# Reading an antibody interface on YhcO, edit by edit

Let's begin with the surface our antibody covers. It is a mostly helical face of YhcO, an uncharacterized protein from Escherichia coli O157:H7, where leucines and a tryptophan lie among acidic side chains. All the structures here are modeled, and every verdict on binding is a prediction drawn from them, not a measurement.

The target: MNIYTFDFDEIESQEDFYRDFSQTFGLAKDKVRDLDSLWDVLMNDVLPLPLEIEFVHLGEKTRRRFGALILLFDEAEEELEGHLRFNVRH

The starting antibody Fv: VH: QVQLVQSGAEVKKPGASVKVSCKASGYIFTKYSINWVRQAPGQGLEWMGDIDIDDGTTQYDKKFQGRVTMTRDTSISTAYMELSRLRSDDTAVYYCARDRAFFLSRNTLAVWGQGTTVTVSS VL: DIQMTQSPSFLSASVGDRVTITCRASQGISNYLAWYQQKPEKAPKRLIYADGYNSSGVPSRFSGSGSGTEFTLTISSLQPEDFATYYCQQAYSRPLTFGQGTKLEIK

Predicted complex (target, then binder):
């Protein structure tokens, strides 16, 4: 199972995350542009499951700023019955 | 390319039934729910009910309980809403809309069909 | 059932104005509140969900705030394309219910 790591020392905005996510998975420009479109990508057999998403360097302030994004991946892990795994590190 | 395309306008007499279709494309139909919302001329939005596409479970607003039936056919990615014993005050535009399961956006309607006008007149 | 009461019913304003629309729930709904924009002969378009999250493509001049029973949609600087009818909707529990709508017109 492949692990894809996103470094929040380098990701400053949700737009940065969407750009990096799209590049990581070879997605067309603007396919992921908000929480709704990200959810659709996760739910619709677009990604090569099983895989793991890992967020690193999430301090307390950054966790609050990206709270909805973290929640989205937590729920996607549950909905996909662990075929998507999600981990968060400081 | 997520789309909901509804059947065409209908003209009905009081006492008849109408069945509106809603064909989904661009996503995995069974992963989402379809809601039905109507809007009478010059009026606001009124939720009628929803259907879980995976298991066919429905919930209806009590105003429509006993007159509305929501179904789906997963083989053709189509949801249906049937309203029976039509009255003149059932004249409205009927919309289908997709609900998302994501916690923050759950029970909200990001993708809508174009609407189906149903006119009930003698 | 949770009733949603919108105010005002009509709002007349000019391009560049800041406007607010208020929505009140008959019971607490946490932040499970959405806002929709509807133009004549079109389906509604969701602007905001979970009170403060803008949908894709919705400009930052649209913002939602509030919690519990009182919610506000703010448009910070009206544009010509913003003249429409706006609805709030509680997403807390079924039956899903909408406010009566606020028609925003050109002054």
């Amino acid at each position: 199972m492949n692990i894809y790591t996103f470094d929040f020392d380098e990701i400053e905005s949700q737009e940065d995350f969407y750009r990096d996510f799209s590049q990581t998975f070879g997605l067309a420009k603007d396919k992921v542009r908000d929480l709704d479109s990200l959810w659709d990508v996760l739910m619709n057999d677009v990604l090569p499951l099983p895989l793991e998403i890992e967020f690193v360097h999430l301090g307390e302030k950054t966790r609050r700023r990206f709270g909805a994004l973290i929640l989205l991946f937590d729920e996607a892990e549950e909905e996909l019955e662990g075929h998507l795994r999600f981990n968060v590190r400081h | 390319q997520v789309q909901l395309v509804q059947s065409g306008a209908e003209v009905k007499k009081p006492g008849a039934s109408v069945k509106v279709s809603c064909k989904a494309s661009g996503y995995i139909f069974t992963k989402y729910s379809i809601n039905w919302v109507r809007q009478a001329p010059g009026q606001g939005l009124e939720w009628m009910g929803d259907i879980d596409i995976d298991d066919g479970t429905t919930q209806y607003d009590k105003k429509f309980q006993g007159r509305v039936t929501m179904t789906r056919d997963t083989s053709i990615s189509t949801a249906y809403m049937e309203l029976s014993r039509l009255r003149s005050d059932d004249t409205a535009v009927y919309y289908c809309a997709r609900d998302r399961a994501f916690f923050l956006s759950r029970n909200t309607l990001a993708v809508w069909g174009q609407g189906t006008t149903v006119t009930v007149s003698s | 059932d949770i009733q949603m009461t919108q105010s005002p019913s009509f709002l007349s304003a000019s391009v560049g104005d800041r406007v607010t629309i208020t929505c009140r729930a008959s019971q607490g709904i946490s932040n499970y509140l959405a806002w929709y924009q509807q133009k004549p002969e079109k389906a509604p378009k969701r602007l905001i969900y979970a009170d403060g999250y803008n949908s894709s493509g919705v400009p930052s001049r649209f913002s939602g705030s509030g919690s519990g029973t009182e919610f506000t949609l703010t448009i910070s600087s009206l544009q010509p394309e913003d003249f429409a009818t706006y609805y709030c909707q509680q997403a807390y529990s079924r039956p899903l219910t909408f406010g009566q709508g606020t028609k925003l017109e050109i002054k």

Numbering runs sequentially along each chain. Antibody residues carry VH or VL, and all others belong to the target.

At the outset, VH Phe102, VH Phe103 and VH Leu104 in CDR-H3 together cover Leu35, Trp39, Ala68, Leu71, Leu72 and Glu75. VH Arg98, VH Arg100 and VL Arg46 supply salt bridges to the acidic pair Asp36 and Asp40. CDR-H1 reaches Asn44, and CDR-L2 reaches Arg33 and Asp34. We compare each variant with the best so far, which I'll call the working design.

## VH Tyr32→Leu / VH Phe103→Pro

The model suggests that VH Tyr32→Leu / VH Phe103→Pro leaves affinity far lower than before. The tyrosine hydrogen-bonds to Asp40 and Asn44, while the phenylalanine rests on Leu71 and Glu75 and makes a backbone hydrogen bond to the latter. The variant cannot be placed reliably, so we can only infer a cause: leucine has no hydroxyl, and proline has no backbone NH to donate. We keep the starting design.

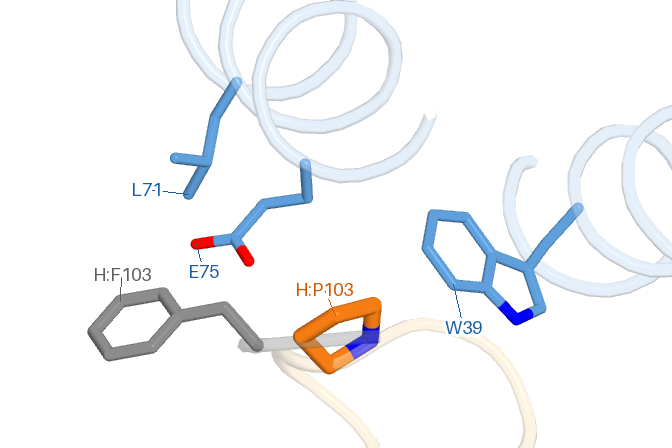
VH Phe103→Pro, with the old side chain in gray, the new one in orange, and target Trp39, Leu71 and Glu75 in blue. Throughout, dashed lines are the polar contacts of just the one model drawn; the discussion ignores those that don't recur across predictions.

## VH Ile28→Lys / VH Arg106→Asn

Now we make VH Ile28→Lys / VH Arg106→Asn, and the predicted outcome is a steep decline. The isoleucine lies against Asn44 and Asp45, with a backbone hydrogen bond to Asn44, and the arginine only grazes Glu75. A lysine near Asp45 sounds attractive, but no dependable complex emerges, so the contacts cannot tell us which edit hurts.

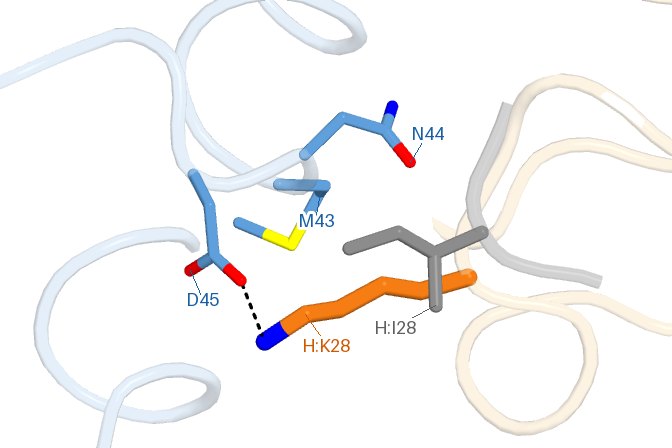
VH Ile28→Lys beside target Met43, Asn44 and Asp45.

## VH Tyr32→Leu / VH Arg100→Leu

With VH Tyr32→Leu / VH Arg100→Leu, the antibody is expected to bind much less readily. Leucines can replace neither the tyrosine's hydrogen bonds to Asp40 and Asn44 nor the arginine's salt bridges to Asp36 and Asp40. Losing both sets together plausibly costs too much, though we have no trustworthy structure to check.

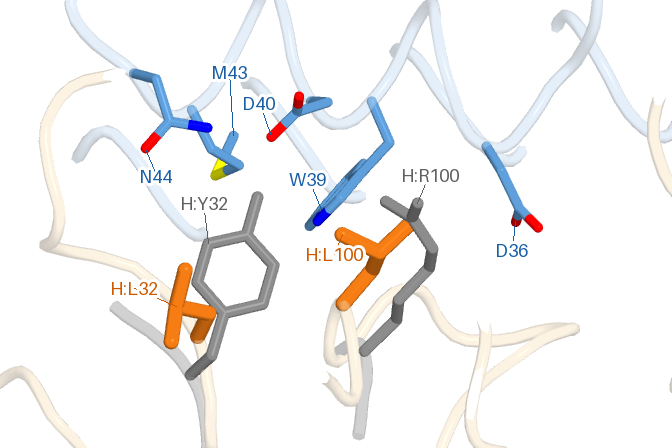
VH Tyr32→Leu / VH Arg100→Leu with target Asp36, Trp39, Asp40 and Asn44.

## VH Ser105→Leu / VL Ser56→Trp

Built from the same starting design, VH Ser105→Leu / VL Ser56→Trp is computed to be the stronger binder. VH Leu105 settles against Asp36, which the serine hardly reaches. VL Trp56 trades side-chain hydrogen bonds to Arg33 and Asp34 for packing against both, and the backbone bond to Asp34 stays. Both larger residues probably bury more surface. This pair becomes our working design.

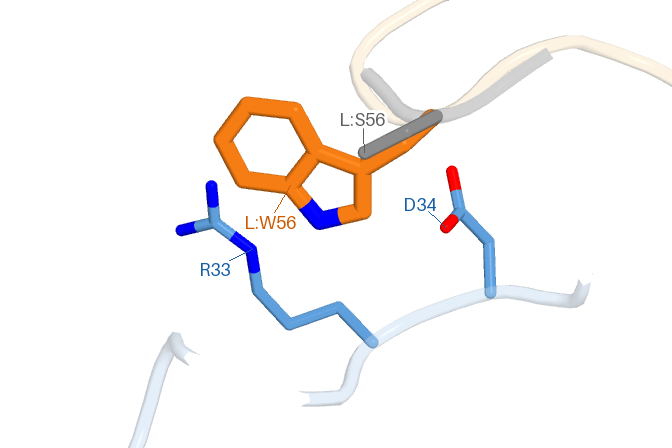
VL Ser56→Trp beside target Arg33 and Asp34.

## VH Leu105→Tyr / VL Tyr49→Met

Once VH Leu105→Tyr / VL Tyr49→Met is made, the predicted grip is looser than the working design's. At VH 105, contact moves from Asp36 to Leu35, while the faint touch from VL 49 moves the opposite way. VH Arg100 and VH Ala101 gain contacts, but VH Phe102 loses its packing on Glu75, and VL Trp56 its packing on Asp34. The rearrangement seems to cost more than it returns, and we set it aside.

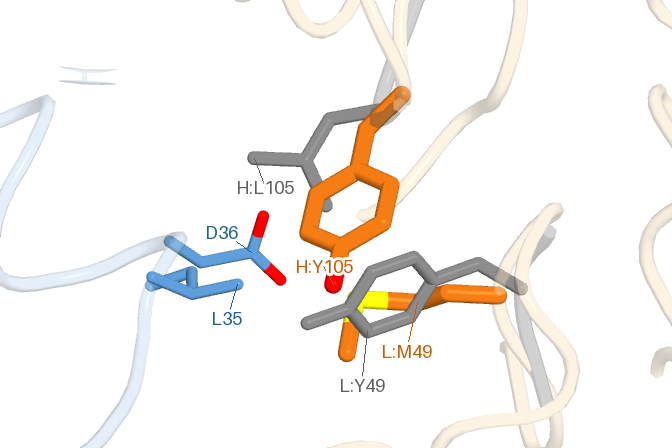
VH Leu105→Tyr / VL Tyr49→Met with target Leu35 and Asp36.

## VH Ala101→Met / VL Tyr49→Trp

In the VH Ala101→Met / VL Tyr49→Trp variant, modeled recognition is far poorer. The alanine just brushes Trp39, as the tyrosine does Leu35, so there is little direct contact to lose. Crowding is conceivable, but with no convincing placement for the variant, the cause stays open.

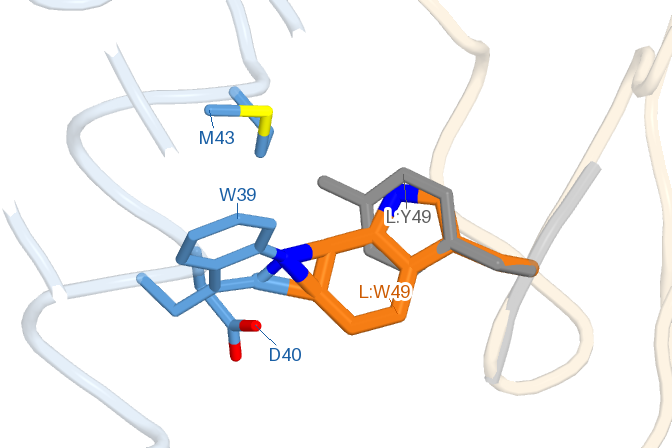
VL Tyr49→Trp with target Trp39, Asp40 and Met43, the old binder superimposed on the new pose.

## VL Trp56→Ser

The model suggests that going back with VL Trp56→Ser lowers affinity. The serine hydrogen-bonds to Arg33, still lies against it and keeps the backbone bond to Asp34, while VH Leu104 picks up Leu71. Packing on Asp34 disappears, however. This single edit lets us credit the tryptophan, whose broad ring appears to be worth more here than serine's hydrogen bond. VL Trp56 stays.

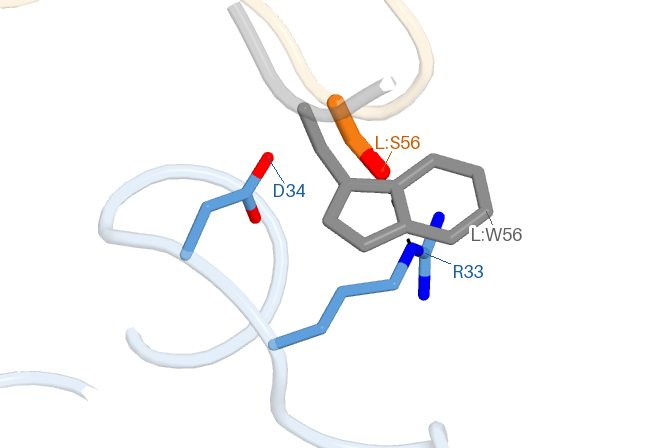
VL Trp56→Ser beside target Arg33 and Asp34.

## VH Arg100→Tyr / VH Ala101→Trp

Next we make VH Arg100→Tyr / VH Ala101→Trp, and the computed outcome is an improvement. Notice that in the working design the arginine no longer shows its original salt bridges and merely skims Trp39. Tyrosine packs against Trp39 and Asp36 and hydrogen-bonds to the aspartate. VH Trp101 touches Trp39 and Glu75 only lightly, and VL Trp56 loses its backbone bond to Asp34. The contacts point toward the tyrosine, but cannot separate the two edits. We carry both forward.

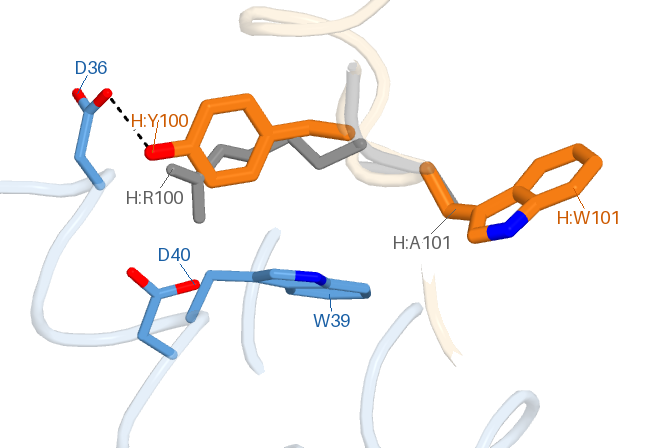
VH Arg100→Tyr / VH Ala101→Trp with target Asp36, Trp39 and Asp40.

## VH Phe103→Val

With VH Phe103→Val, the antibody is predicted to bind more readily. Valine retains the Leu71 contact and the backbone bond to Glu75. It also packs against Glu75, which the phenylalanine by now does not, and VL Tyr53 regains contact with Ala68. My reading is that a compact, branched side chain lets the surfaces fit more closely. Valine joins the working design.

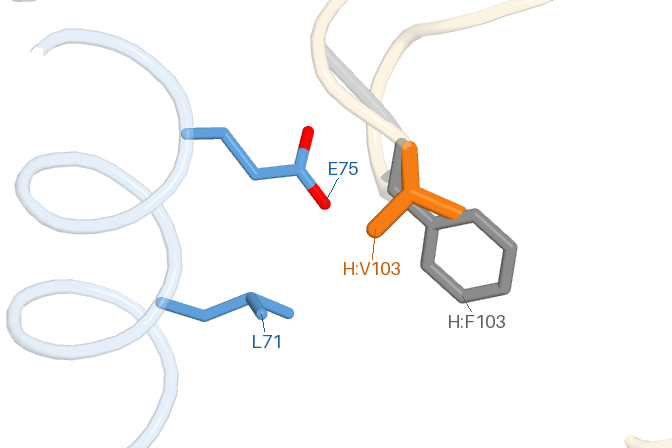
VH Phe103→Val beside target Leu71 and Glu75.

## VH Arg98→Leu / VH Phe102→Val

Built on that design, VH Arg98→Leu / VH Phe102→Val is modeled as by far the weaker binder. One edit removes a salt bridge to Asp40. The other removes a ring that spans Leu35, Trp39, Leu71, Leu72 and Glu75, a reach valine is unlikely to match. The variant's position on the target is uncertain, and either loss could be responsible.

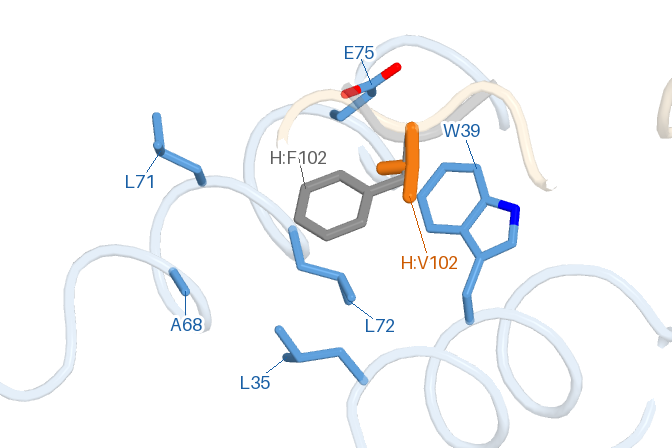
VH Phe102→Val among target Leu35, Trp39, Leu71, Leu72 and Glu75.

## VH Tyr32→Asn / VH Leu104→Glu

Once VH Tyr32→Asn / VH Leu104→Glu is made, we expect a much looser grip. In the working design, the tyrosine leans on Trp39 and hydrogen-bonds to Asp40 and Asn44, and the leucine covers Ala68. Asparagine may be too short, and glutamate brings negative charge to a nonpolar spot on an acidic target. Both ideas remain inferences, since the model finds no reliable bound arrangement.

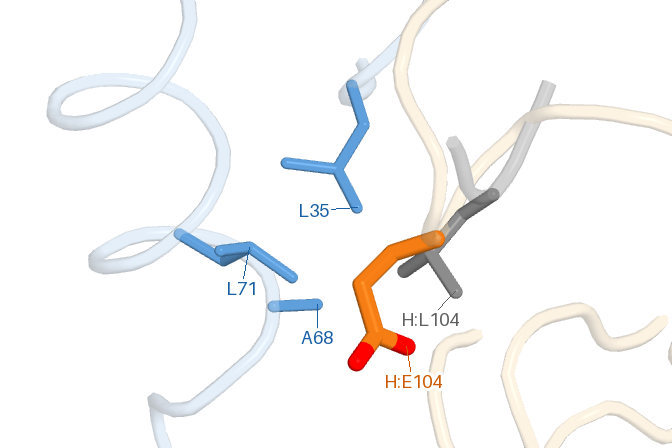
VH Leu104→Glu near target Leu35, Ala68 and Leu71.

## VH Tyr100→Leu

The model suggests that VH Tyr100→Leu leaves affinity slightly higher. Leucine gives up the Asp36 contacts, hydrogen bond included, but stays against Trp39. Elsewhere, VH Leu105 gains Leu35 and VH Tyr32 loses Trp39. Nonpolar contact with Trp39 seems sufficient at this position, and we keep the leucine.

You saw the same leucine fare badly alongside VH Tyr32→Leu in the starting design. Both the partner edit and the background differ, so a poor pair need not rule out each of its members.

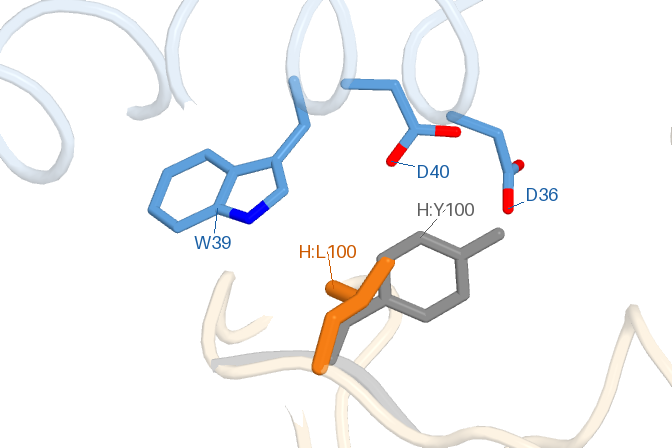
VH Tyr100→Leu with target Asp36, Trp39 and Asp40.

## VH Ile28→Ser / VH Val103→Lys

We now make VH Ile28→Ser / VH Val103→Lys, and predicted binding declines. Serine adds a hydrogen bond to Asn44 but gives up the isoleucine's packing on Asn44 and Asp45. Lysine keeps Leu71 and the backbone bond to Glu75, yet loses packing on that glutamate and forms no salt bridge with it. New contacts, from VH Lys31 to the Met43 backbone and from VH Leu104 to Leu71, apparently do not compensate.

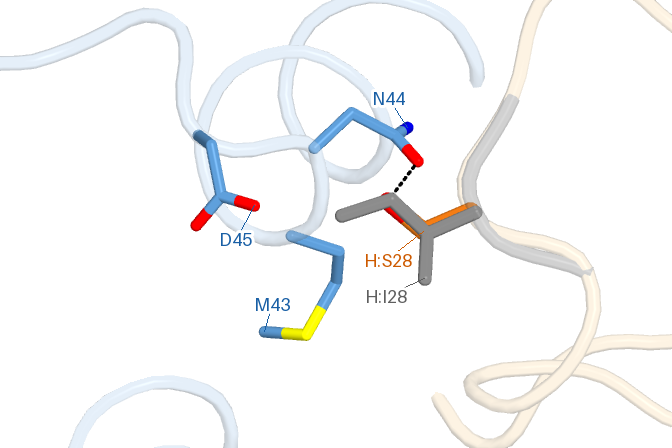
VH Ile28→Ser beside target Met43, Asn44 and Asp45.

## VH Leu100→Ile / VH Leu105→Lys

With VH Leu100→Ile / VH Leu105→Lys, the antibody is computed to bind far less readily. VH Leu100 sits on Trp39, and VH Leu105 on Leu35 and Asp36. We have no credible view of their replacements. Isoleucine branches closer to the backbone and may fit differently, while lysine may pay for placing a charge against Leu35, even with an aspartate nearby.

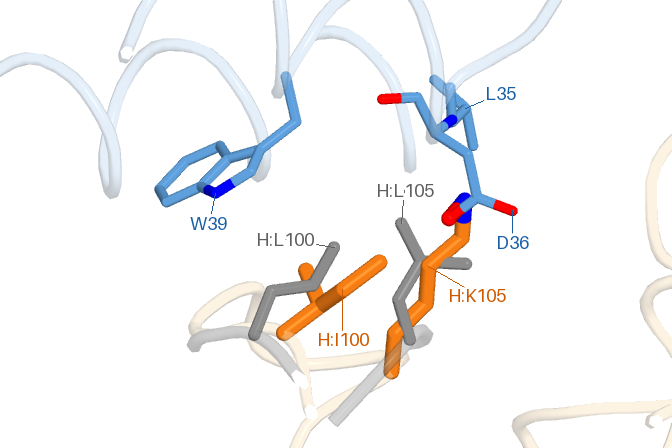
VH Leu100→Ile / VH Leu105→Lys with target Leu35, Asp36 and Trp39.

## VH Tyr32→Leu / VL Trp56→Ser

Set against the working design, VH Tyr32→Leu / VL Trp56→Ser is predicted to be the weaker binder. The hydrogen bonds from VH 32 to Asp40 and Asn44 vanish, and the leucine finds no lasting contact. The serine holds Asp34 but loses Arg33. VH Tyr27 gains contacts with target Lys31, Asp40 and Asn44, but VH Phe102 and VH Leu105 both leave Leu35. Since the serine edit already hurts on its own in an earlier design, the leucine's share is unclear.

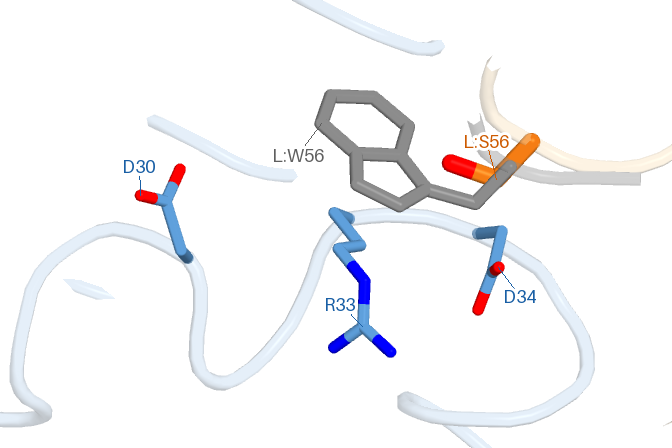
VL Trp56→Ser near target Asp30, Arg33 and Asp34.

## VH Val103→Asn / VL Tyr53→Trp

Once VH Val103→Asn / VL Tyr53→Trp is made, the modeled grip loosens. The tryptophan keeps the tyrosine's contacts with Leu35 and Ala68 and adds Gln14. Asparagine, like lysine before it, retains Leu71 and the backbone bond but stops packing on Glu75. That repetition hints at a preference for a compact nonpolar residue at VH 103, although both variants include another edit.

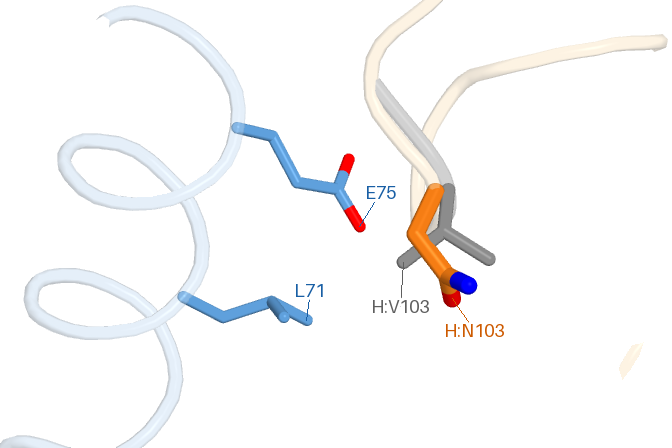
VH Val103→Asn beside target Leu71 and Glu75.

## VH Phe102→Lys / VH Val103→His

In the VH Phe102→Lys / VH Val103→His variant, predicted recognition is far poorer. Lysine abandons the hydrophobic patch under the phenylalanine and only grazes Glu75 and Glu79. Histidine rests on Glu75 but loses Leu71 and the backbone bond. Neighbors find new contacts, including VH Trp101 with Leu35, but these seem a poor substitute for the core packing. The working design stands.

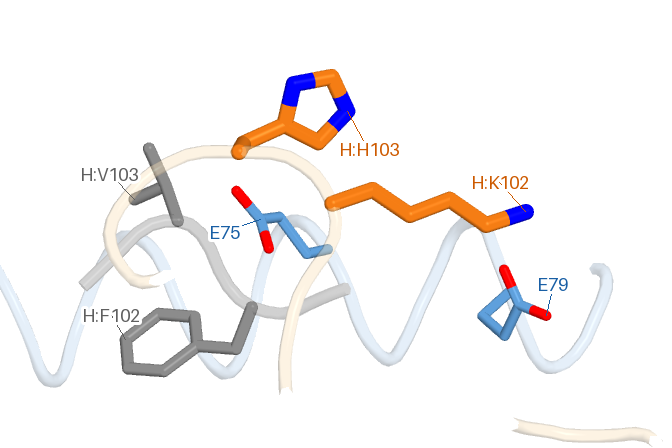
VH Phe102→Lys / VH Val103→His with target Glu75 and Glu79, the old binder superimposed on the new pose.

## VH Arg100→Leu / VH Ala101→Trp / VH Phe103→Val / VH Ser105→Leu / VL Ser56→Trp

Together, these edits give the best design of the series. It is predicted to bind far better than the start, with a confidently modeled interface.

Its sequence: VH: QVQLVQSGAEVKKPGASVKVSCKASGYIFTKYSINWVRQAPGQGLEWMGDIDIDDGTTQYDKKFQGRVTMTRDTSISTAYMELSRLRSDDTAVYYCARDLWFVLLRNTLAVWGQGTTVTVSS VL: DIQMTQSPSFLSASVGDRVTITCRASQGISNYLAWYQQKPEKAPKRLIYADGYNSWGVPSRFSGSGSGTEFTLTISSLQPEDFATYYCQQAYSRPLTFGQGTKLEIK

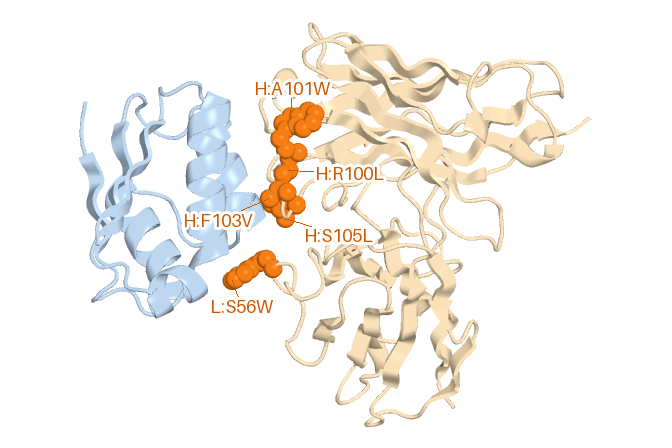
The whole final complex, with the target in pale blue, the binder in pale orange, and side chains that differ from the start as orange spheres.

So what does this face of YhcO want? Despite its acidity, the predictions favor a nonpolar CDR-H3: an aromatic ring at VH 102 across the leucines and Trp39, leucine at VH 100 against Trp39, and valine at VH 103 with its backbone bonded to Glu75. Leucines at VH 104 and VH 105, along with VL Tyr53, extend the cover over Ala68 and Leu35. At the edges, the favored design lays VL Trp56 over Arg33 and Asp34, and VH Ile28 over Asn44 and Asp45.

It also keeps polar partners for the central aspartates: VH Tyr32 and VH Arg98 for Asp40, and VL Arg46 for Asp36. Single edits support the choices at VH 100, VH 103 and VL 56, while the rest lean on contacts and paired edits. With that caution, the predictions argue against putting charge into VH 102 through VH 105, shrinking VH Phe102 or VL Trp56, and stripping Asp40 of those partners.